# A Minibinder for an NmrA Family Protein, Worked Substitution by Substitution

The target is an NmrA family NAD(P)-binding protein from *Streptomyces*.

Target sequence: MPVTVLRPTFFMENWHSMMPPAQDGERVASLALDADTPLQMIALGDVGRIAAEAFGAPEEFVGRKTEIAGDELSPRQIAAAFAASDGVPTRFERQPIDEVRRFAPELAAMFDWLGVTGYRADIPTLRRRHPGLLTLEAWLAGSR

Starting design, a minibinder: MIVRLPLGKGKERAVEIELPDGSIVYLSNDTLIAIRQGEEEPSAEGASESVSEFEIIELKMLIKALADEVGKFFLENQ

A model of the two together, with the target as the first chain:
């Protein structure tokens, strides 16, 4: 049986739980990454649509393993995107990895991996094939 | 976890979604199977529940998105 393997990146929907509500008129995004470390991400709807396209028999994907992402932003850029989306000032604050490791060791392992290796999807190629692939900005506009 | 999709028979094809933690969601014509890699029944009591809850929620969100979009595709193309 032909199998297509997709490797999604960070789910944009995780921002619902990871971006806290504003306090004193400001959001503070707390991640255990350096402010300029790129993070690739994808909307779950796009994962579903790409998977559906693979079922439609795209011969180019059969027998391949493909990383998929819609956007690549550093924590600094993510904060800027949230601020642009609704006008609420948003800043990034680096969370010490040792704090994360104490209460969420698997989450800390994810941040360690993101800081060293990270995702490497070929976004320009993916966007040519999937023109509706969402950036974070577009996802925020649609999800509120 | 196993989810039956309301899809008709077609060419046998499969899509695997490999997550960074090694978990796999496998899709075929009428079946979605989610397997967390390396997960055995934990014998340690309570220590990492919050991390496990995050991973479970993430997997559930992925399964829902797959069921929605793949289900829609097959209904529209049958």
């Amino acid at each position: 049986m032909p199998v297509t393997v997709l490797r999604p990146t960070f789910f944009m929907e995780n921002w619902h739980s990871m971006m806290p509500p504003a306090q004193d008129g400001e959001r503070v995004a707390s991640l255990a990454l350096d402010a300029d470390t790129p993070l690739q991400m994808i909307a779950l709807g796009d994962v579903g649509r790409i998977a559906a396209e693979a079922f439609g028999a795209p011969e180019e994907f059969v027998g391949r393993k493909t990383e998929i992402a819609g956007d690549e932003l550093s924590p600094r850029q993510i904060a800027a995107a949230f601020a642009a989306s609704d006008g609420v000032p948003t800043r990034f604050e680096r969370q010490p990895i040792d704090e994360v490791r104490r209460f969420a060791p698997e989450l800390a392992a994810m941040f360690d991996w993101l800081g060293v290796t990270g995702y490497r999807a070929d976004i320009p190629t993916l966007r040519r094939r999937h023109p509706g692939l969402l950036t974070l900005e577009a996802w925020l506009a649609g999800s509120r | 976890m196993i989810v039956r999709l309301p899809l008709g028979k077609g060419k046998e094809r499969a899509v695997e979604i490999e997550l960074p933690d090694g978990s796999i969601v496998y899709l075929s014509n009428d079946t979605l199977i989610a397997i967390r890699q390396g997960e055995e029944e934990p014998s340690a009591e309570g220590a990492s529940e919050s991390v496990s809850e995050f991973e479970i929620i993430e997997l559930k969100m992925l399964i829902k998105a797959l069921a929605d979009e793949v289900g829609k595709f097959f209904l529209e193309n049958q």

All structures and outcomes here are computed, not measured: the effect of each sequence change is inferred from how a structure prediction model rates the interface.

## 1. P6N, G8A, E69Y

The first mutant changes strand 1 (P6N), the loop after it (G8A) and helix 2 (E69Y) of the starting design. Its predicted affinity increases greatly, and it becomes the reference. Binder E69 packs on target G48 and R49 and forms a salt bridge with R49. Y69 gives up that charge pairing but adds G45 to its packing and hydrogen-bonds to R49. A8 gains packing on target P2, while N6 makes only faint contacts. The whole pose also shifts, and binder V3 and L5 gain backbone hydrogen bonds to target L6 and T4, so the gain cannot be assigned to any one substitution.

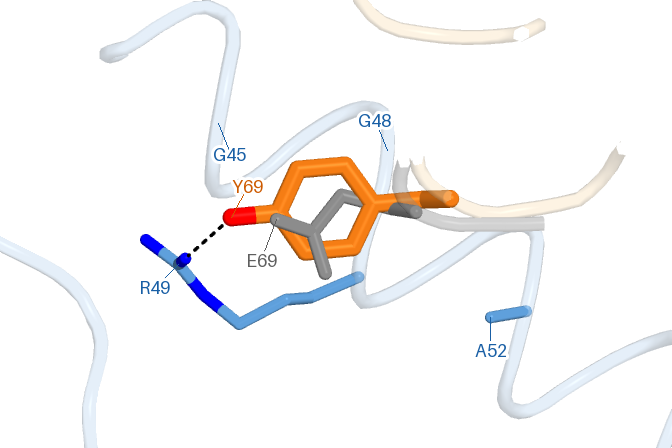
Close-up of E69Y, with the old side chain in gray, the new one in orange and target residues G45, G48, R49 and A52 in blue. These views use one predicted model apiece and draw its polar contacts as dashes; some don't hold up in repeat predictions, and the text doesn't count them.

## 2. V3W, A14T, E55N

This mutant alters strand 1 (V3W), strand 2 (A14T) and helix 2 (E55N). By the model it is far less likely to bind, and the reference stands. In the reference, binder V3 hydrogen-bonds through its backbone to target L6 and packs on target P8; A14 lightly meets F55, and E55 lies against E106. With all three changes, the model finds no reliable placement for the binder. Tryptophan is much larger than valine and may not fit beside P8, though the trio hides which change matters.

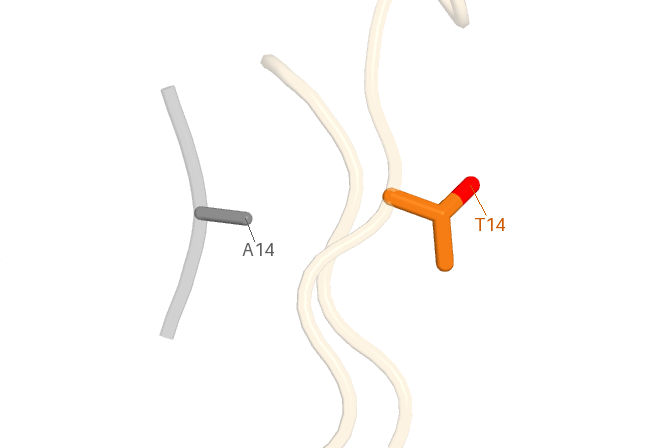
Close-up of A14T laid onto the earlier design's pose, where no target residue is close enough to be drawn.

## 3. L5F, N6L, F73W

Two neighbors in strand 1 change here, L5F and N6L, along with F73W in helix 2. The mutant ranks far worse, so the reference is kept. Binder L5 packs on target T4, L6, A51 and F55 and pairs with T4 through its backbone; F73 packs on A52, F55 and G56. Neither set of contacts survives in a dependable predicted complex. All three new side chains are bulkier, so crowding is a plausible cause, but not a proven one.

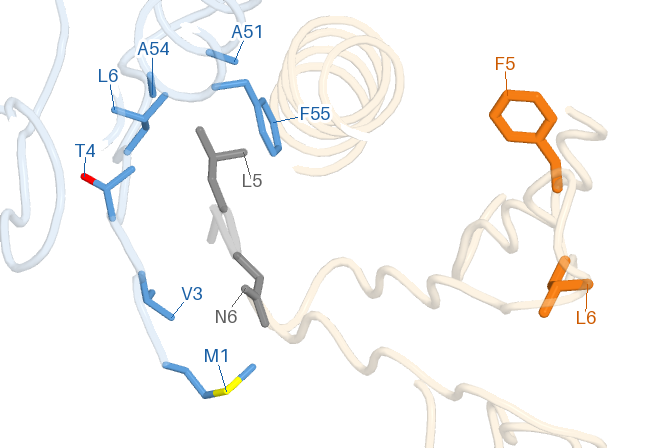
Close-up of L5F and N6L laid onto the earlier design's pose, with target residues M1, V3, T4, L6, A51, A54 and F55.

## 4. M1D, I2F, R13A

The substitutions sit at the binder's first two residues (M1D, I2F) and in the loop before strand 2 (R13A). Predicted binding is much weaker, and nothing is carried forward. M1 and I2 make only light contacts, M1 with target R7, P8 and F11, and I2 with V5, L6 and R7. R13 packs on F55, a contact that alanine's short side chain would probably reduce. Such modest contacts do not readily explain so large a loss of the predicted pose.

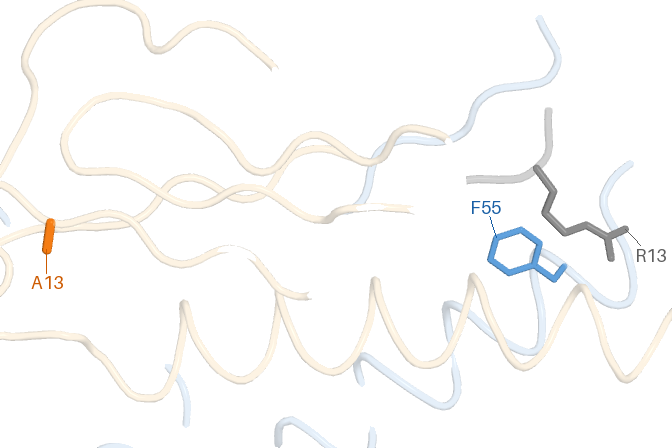
Close-up of R13A laid onto the earlier design's pose, with target residue F55.

## 5. L7I, S52E, L62Q

L7I falls in the loop after strand 1, S52E in the loop before helix 2, and L62Q within that helix. Predicted affinity decreases sharply; the reference is unchanged. Binder L7 packs on target T4, A54, F55 and P58 and makes a backbone hydrogen bond to P2, S52 touches E106, and L62 packs on F11. The mutant has no trustworthy pose. One possible reason is charge, since E52 would bring a second negative group toward E106, but the other two changes could matter as much.

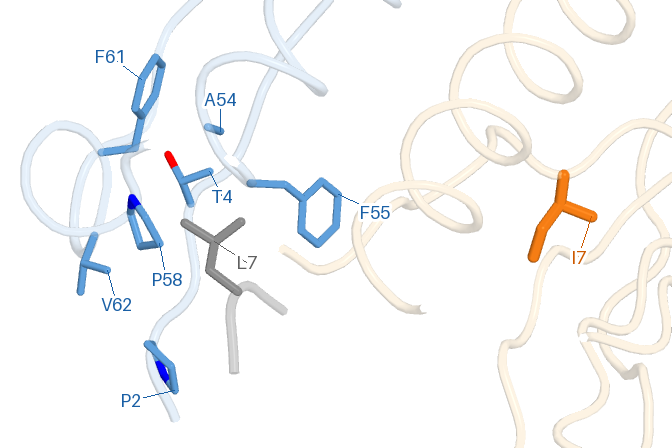
Close-up of L7I laid onto the earlier design's pose, with target residues P2, T4, A54, F55, P58, F61 and V62.

## 6. R4I, N6A, F73M

Strand 1 takes R4I and N6A, while helix 2 takes F73M. The model ranks this mutant far worse, and the reference remains in place. Binder R4 packs on target V3, N6 grazes M1, P2, V3 and F55, and F73 rests on A52, F55 and G56. None of this is recovered with confidence. Methionine is hydrophobic but lacks phenylalanine's aromatic ring, which may count against it beside F55; the strand changes are equally open to suspicion.

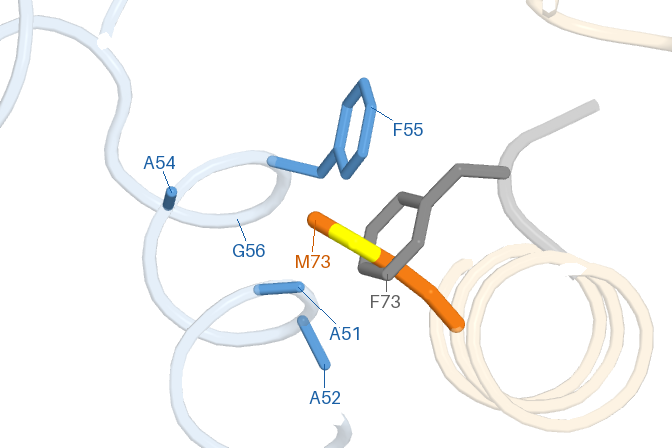
Close-up of F73M laid onto the earlier design's pose, with target residues A51, A52, A54, F55 and G56.

## 7. L5R, A14F, T31E

This mutant combines L5R in strand 1, A14F in strand 2 and T31E in helix 1. It is far less likely to bind, by the model, so the next mutant again starts from the same reference. Binder L5 occupies a largely hydrophobic site formed by target T4, L6, A51 and F55; A14 lies lightly against F55, and T31 has no steady target contact. The predicted complex is lost. Placing a charged arginine in the L5 site is a likely contributor, though A14F is not excluded.

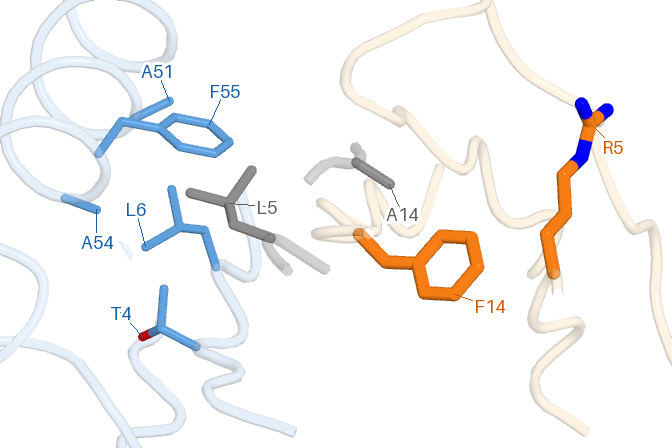
Close-up of L5R and A14F laid onto the earlier design's pose, with target residues T4, L6, A51, A54 and F55.

## 8. L7S, F54D, Y69F

L7S changes the loop after strand 1, and F54D and Y69F change helix 2. Predicted binding is much weaker, and the reference holds. L7 packs on target T4, A54, F55 and P58, F54 on N14 and L107, and Y69 on G45, G48 and R49, with a hydrogen bond to R49. The model no longer places the binder convincingly. L7S and F54D both replace hydrophobic side chains with polar or charged ones, which probably costs packing, but their shares cannot be separated.

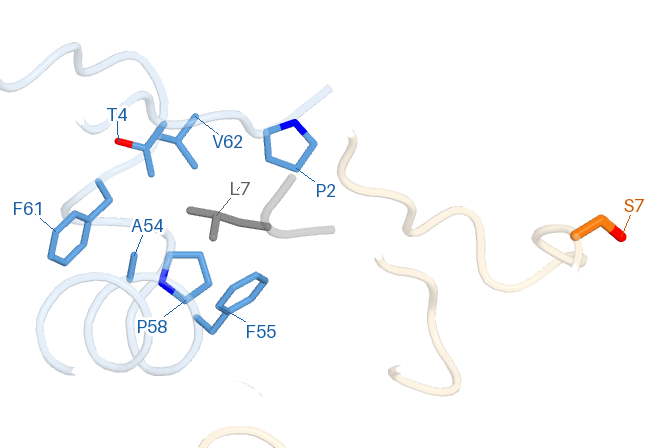
Close-up of L7S laid onto the earlier design's pose, with target residues P2, T4, A54, F55, P58, F61 and V62.

## 9. R4F, V15A, Y69F

The edits are R4F in strand 1, V15A in strand 2 and Y69F in helix 2. The mutant ranks far worse and is set aside. Binder R4 packs on target V3, V15 packs on F55, and Y69 combines packing on G45, G48 and R49 with its hydrogen bond to R49. No stable prediction replaces these contacts. V15A removes hydrophobic bulk facing F55, one possible weakness among three simultaneous changes.

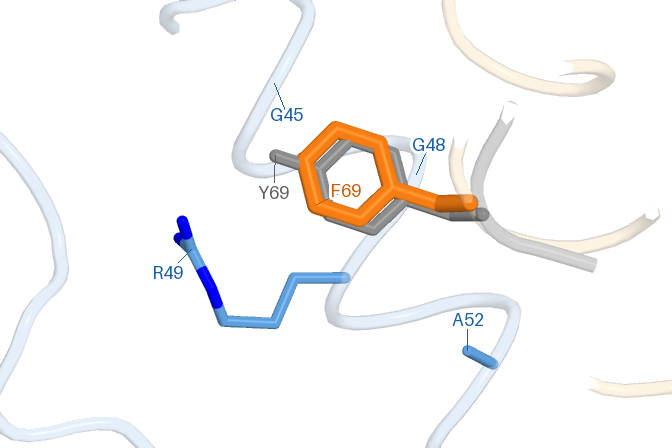
Close-up of Y69F, with target residues G45, G48, R49 and A52.

## 10. L5R, A8E, E12Q

Here L5R sits in strand 1, A8E in the loop that follows, and E12Q in the loop before strand 2. Predicted affinity falls by a large margin, leaving the reference as it was. L5 has its backbone bond to target T4 and its packing on T4, L6, A51 and F55; A8 packs on P2, and E12 lightly meets M1. The interface is not confidently predicted. L5R and A8E both put charge where a hydrophobic side chain made contact, a plausible but shared cause.

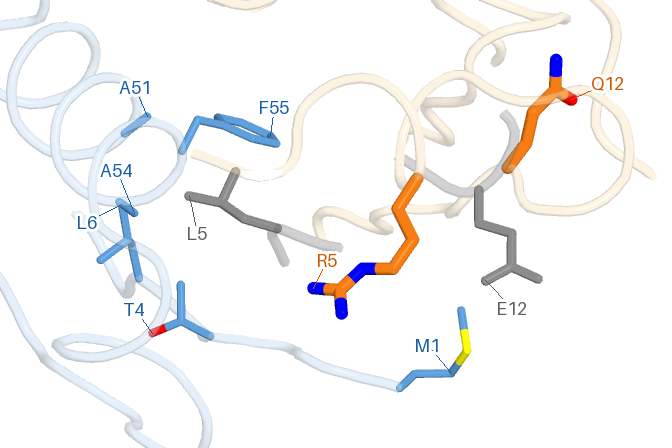
Close-up of L5R and E12Q laid onto the earlier design's pose, with target residues M1, T4, L6, A51, A54 and F55.

## 11. S52N, A65R, L66P

S52N lies in the loop before helix 2, and A65R and L66P lie within the helix. The mutant is far less likely to bind, by the model, and the reference continues. Binder S52 packs on target E106, A65 on L44, and L66 makes slight contact with V47 and A51. The predicted placement breaks down. Proline is poorly suited to the middle of a helix, so L66P may disturb the segment that carries many contacts; A65R's added size and charge could also contribute.

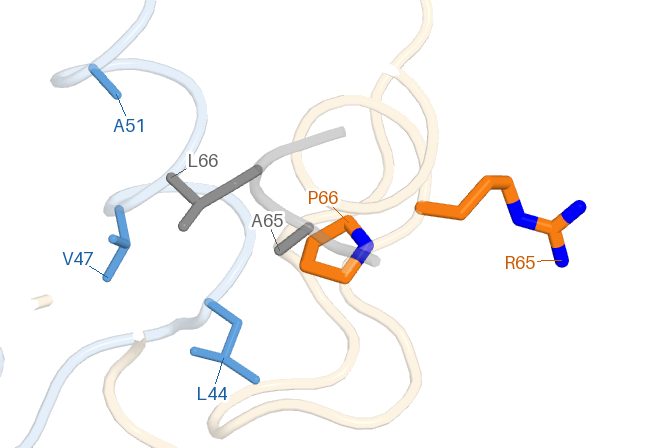
Close-up of A65R and L66P laid onto the earlier design's pose, with target residues L44, V47 and A51.

## 12. N6W, L7I, E58H

N6W and L7I are adjacent, at the end of strand 1 and in the loop after it; E58H is in helix 2. The model predicts much weaker binding, so the reference is retained. N6 only brushes target M1, P2, V3 and F55, whereas L7 is well packed on T4, A54, F55 and P58. E58 packs on F11 and N14 and hydrogen-bonds to N14. These contacts are not reliably reproduced. N6W adds great bulk at a lightly used position, which may be disruptive, but the combination gives no clean answer.

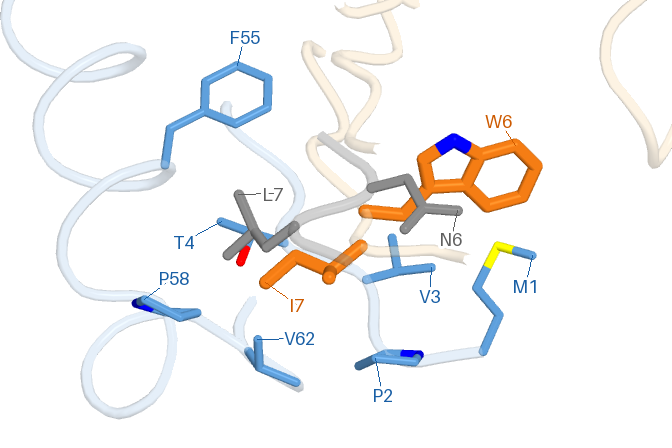
Close-up of L7I and N6W, with target residues M1, P2, V3, T4, F55, P58 and V62.

## 13. S52D, Y69F, F74L

S52D is in the loop before helix 2; Y69F and F74L are in the helix. Predicted affinity is essentially unchanged, and the reference is not replaced. D52 still packs on target E106 and its side chain gains a hydrogen bond to that residue's backbone. F69 loses the hydrogen bond to R49 but keeps packing on G45, G48 and R49, while L74 still packs on F55. The retained hydrophobic packing probably helps this trio hold its rank.

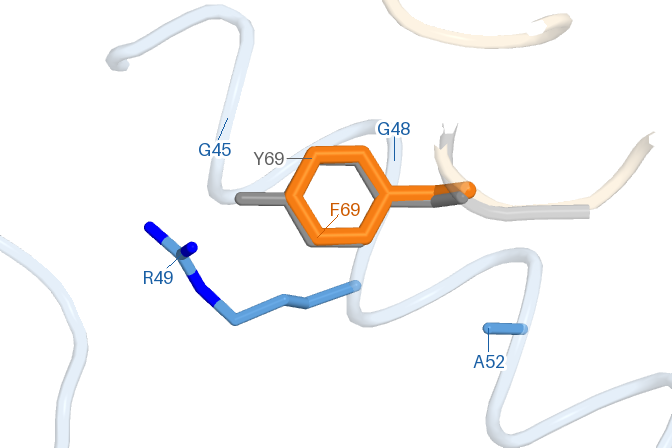
Close-up of Y69F, with target residues G45, G48, R49 and A52.

## 14. M1E, L7F, S50V

The changes are M1E at the start of the chain, L7F in the loop after strand 1, and S50V in the loop before helix 2. This mutant ranks far worse, and the reference persists. M1 has faint contacts with target R7, P8 and F11, and S50 has one with E106; L7 has the substantial packing, on T4, A54, F55 and P58. The model gives no dependable complex. Phenylalanine stays hydrophobic but is larger than leucine, so a poor fit at L7 is possible, not established.

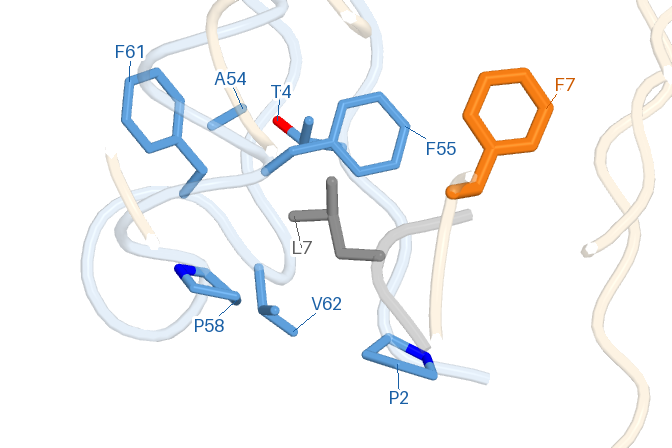
Close-up of L7F laid onto the earlier design's pose, with target residues P2, T4, A54, F55, P58, F61 and V62.

## 15. T31E, A34K, E49D

T31E and A34K are in helix 1, and E49D is in the loop before helix 2. Predicted binding is much stronger, and this mutant becomes the new reference. The contacts do not explain why: none of the three positions steadily touches the target before or after. Two contacts even disappear, binder R13 with target F55 and F73 with A52. Any benefit may be indirect, and the three changes cannot be ranked against one another.

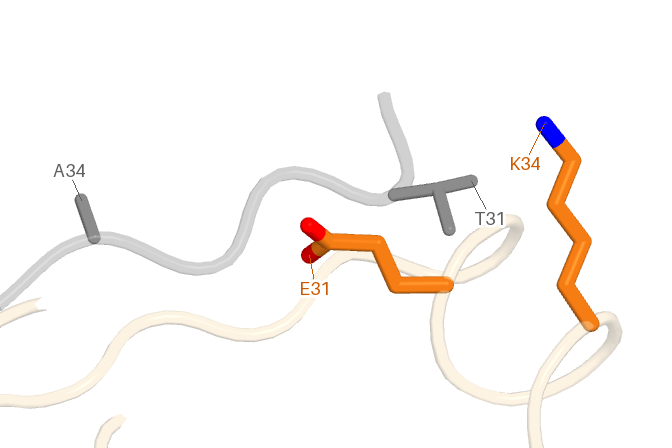
Close-up of T31E and A34K, where no target residue is close enough to be drawn.

## 16. V3A, A8P, E55D

Working from the new reference, this mutant carries V3A in strand 1, A8P in the following loop and E55D in helix 2. It ranks about level with the reference, which stays. A3 keeps the backbone hydrogen bond to target L6 but loses packing on P8. P8 of the binder packs on target P58 instead of P2. D55 no longer sits near the like-charged E106, and binder E58 loses its packing on N14. Small gains and losses may roughly cancel.

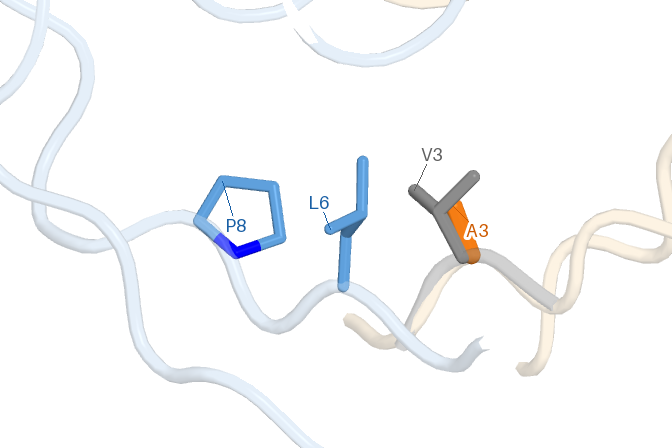
Close-up of V3A, with target residues L6 and P8.

## 17. S50Y, S52R, F54Y

S50Y and S52R fall in the loop before helix 2, and F54Y falls in the helix. The model sees no real change in binding, so the reference is again kept. Y50 loses a faint contact with target E106. R52 packs on E106 and adds a salt bridge, as opposite charges allow. Y54 shifts its packing from N14 and L107 to E106. The new salt bridge brings no net predicted gain in this combination.

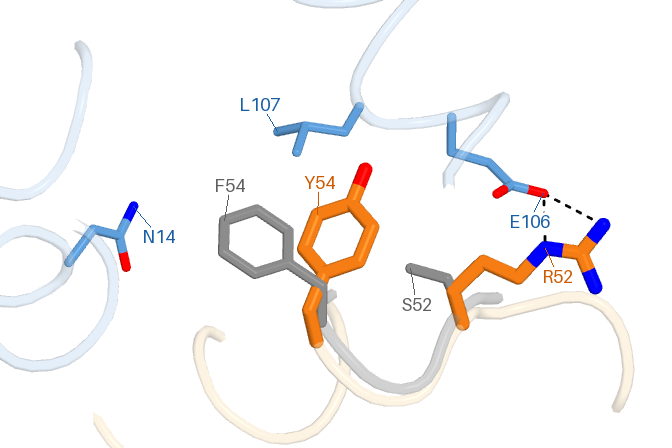
Close-up of F54Y and S52R, with target residues N14, E106 and L107.

The overall best is the mutant from section 15, which carries P6N, G8A, E69Y, T31E, A34K and E49D; it ranks far better than the starting design.

Final design: MIVRLNLAKGKERAVEIELPDGSIVYLSNDELIKIRQGEEEPSAEGASDSVSEFEIIELKMLIKALADYVGKFFLENQ

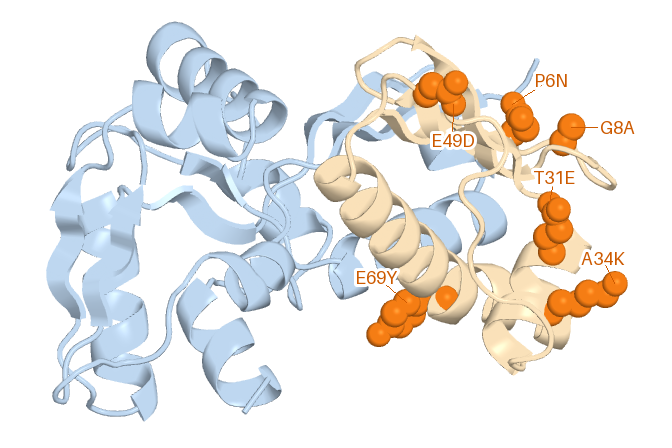
The whole final complex, with the target in pale blue, the binder in pale orange and the side chains that differ from the start as orange spheres.

## What this target wants from a binder

The predictions favor a binder whose first strand pairs with the target's edge around P2, T4 and L6, through the backbones of binder V3, L5 and L7. L5 and L7 also fill hydrophobic ground near target F55. Every mutant changing either one ranks far worse, whether the replacement is larger, polar, charged or, at L7, isoleucine. Since other edits always came along, leucine is the safe choice there rather than a proven need.

Helix 2 supplies the second surface. M61, L62 and A65 meet target L44 or its neighbors, and F73 and F74 meet F55. Hydrophobic side chains suit these sites; leucine is tolerated at 74, while both replacements of F73 occur in mutants that fail in the model. At 69, an aromatic ring over G45, G48 and R49 seems useful, and the hydroxyl looks dispensable in one combination. At 54, tyrosine is tolerated alongside other changes, but aspartate appears only in a mutant that ranks far worse.

Near target E106, position 52 accepts aspartate or arginine in level-ranking mutants, so charge alone does not decide the outcome. The predictions advise against charge at L5, extra bulk in strand 1 and proline within helix 2, each with the doubt that grouped edits leave. Finally, positions away from the interface deserve attention: T31E, A34K and E49D together bring a large predicted gain without touching the target, although T31E also appears in a mutant that ranks far worse. Whether any of these designs truly binds remains unknown.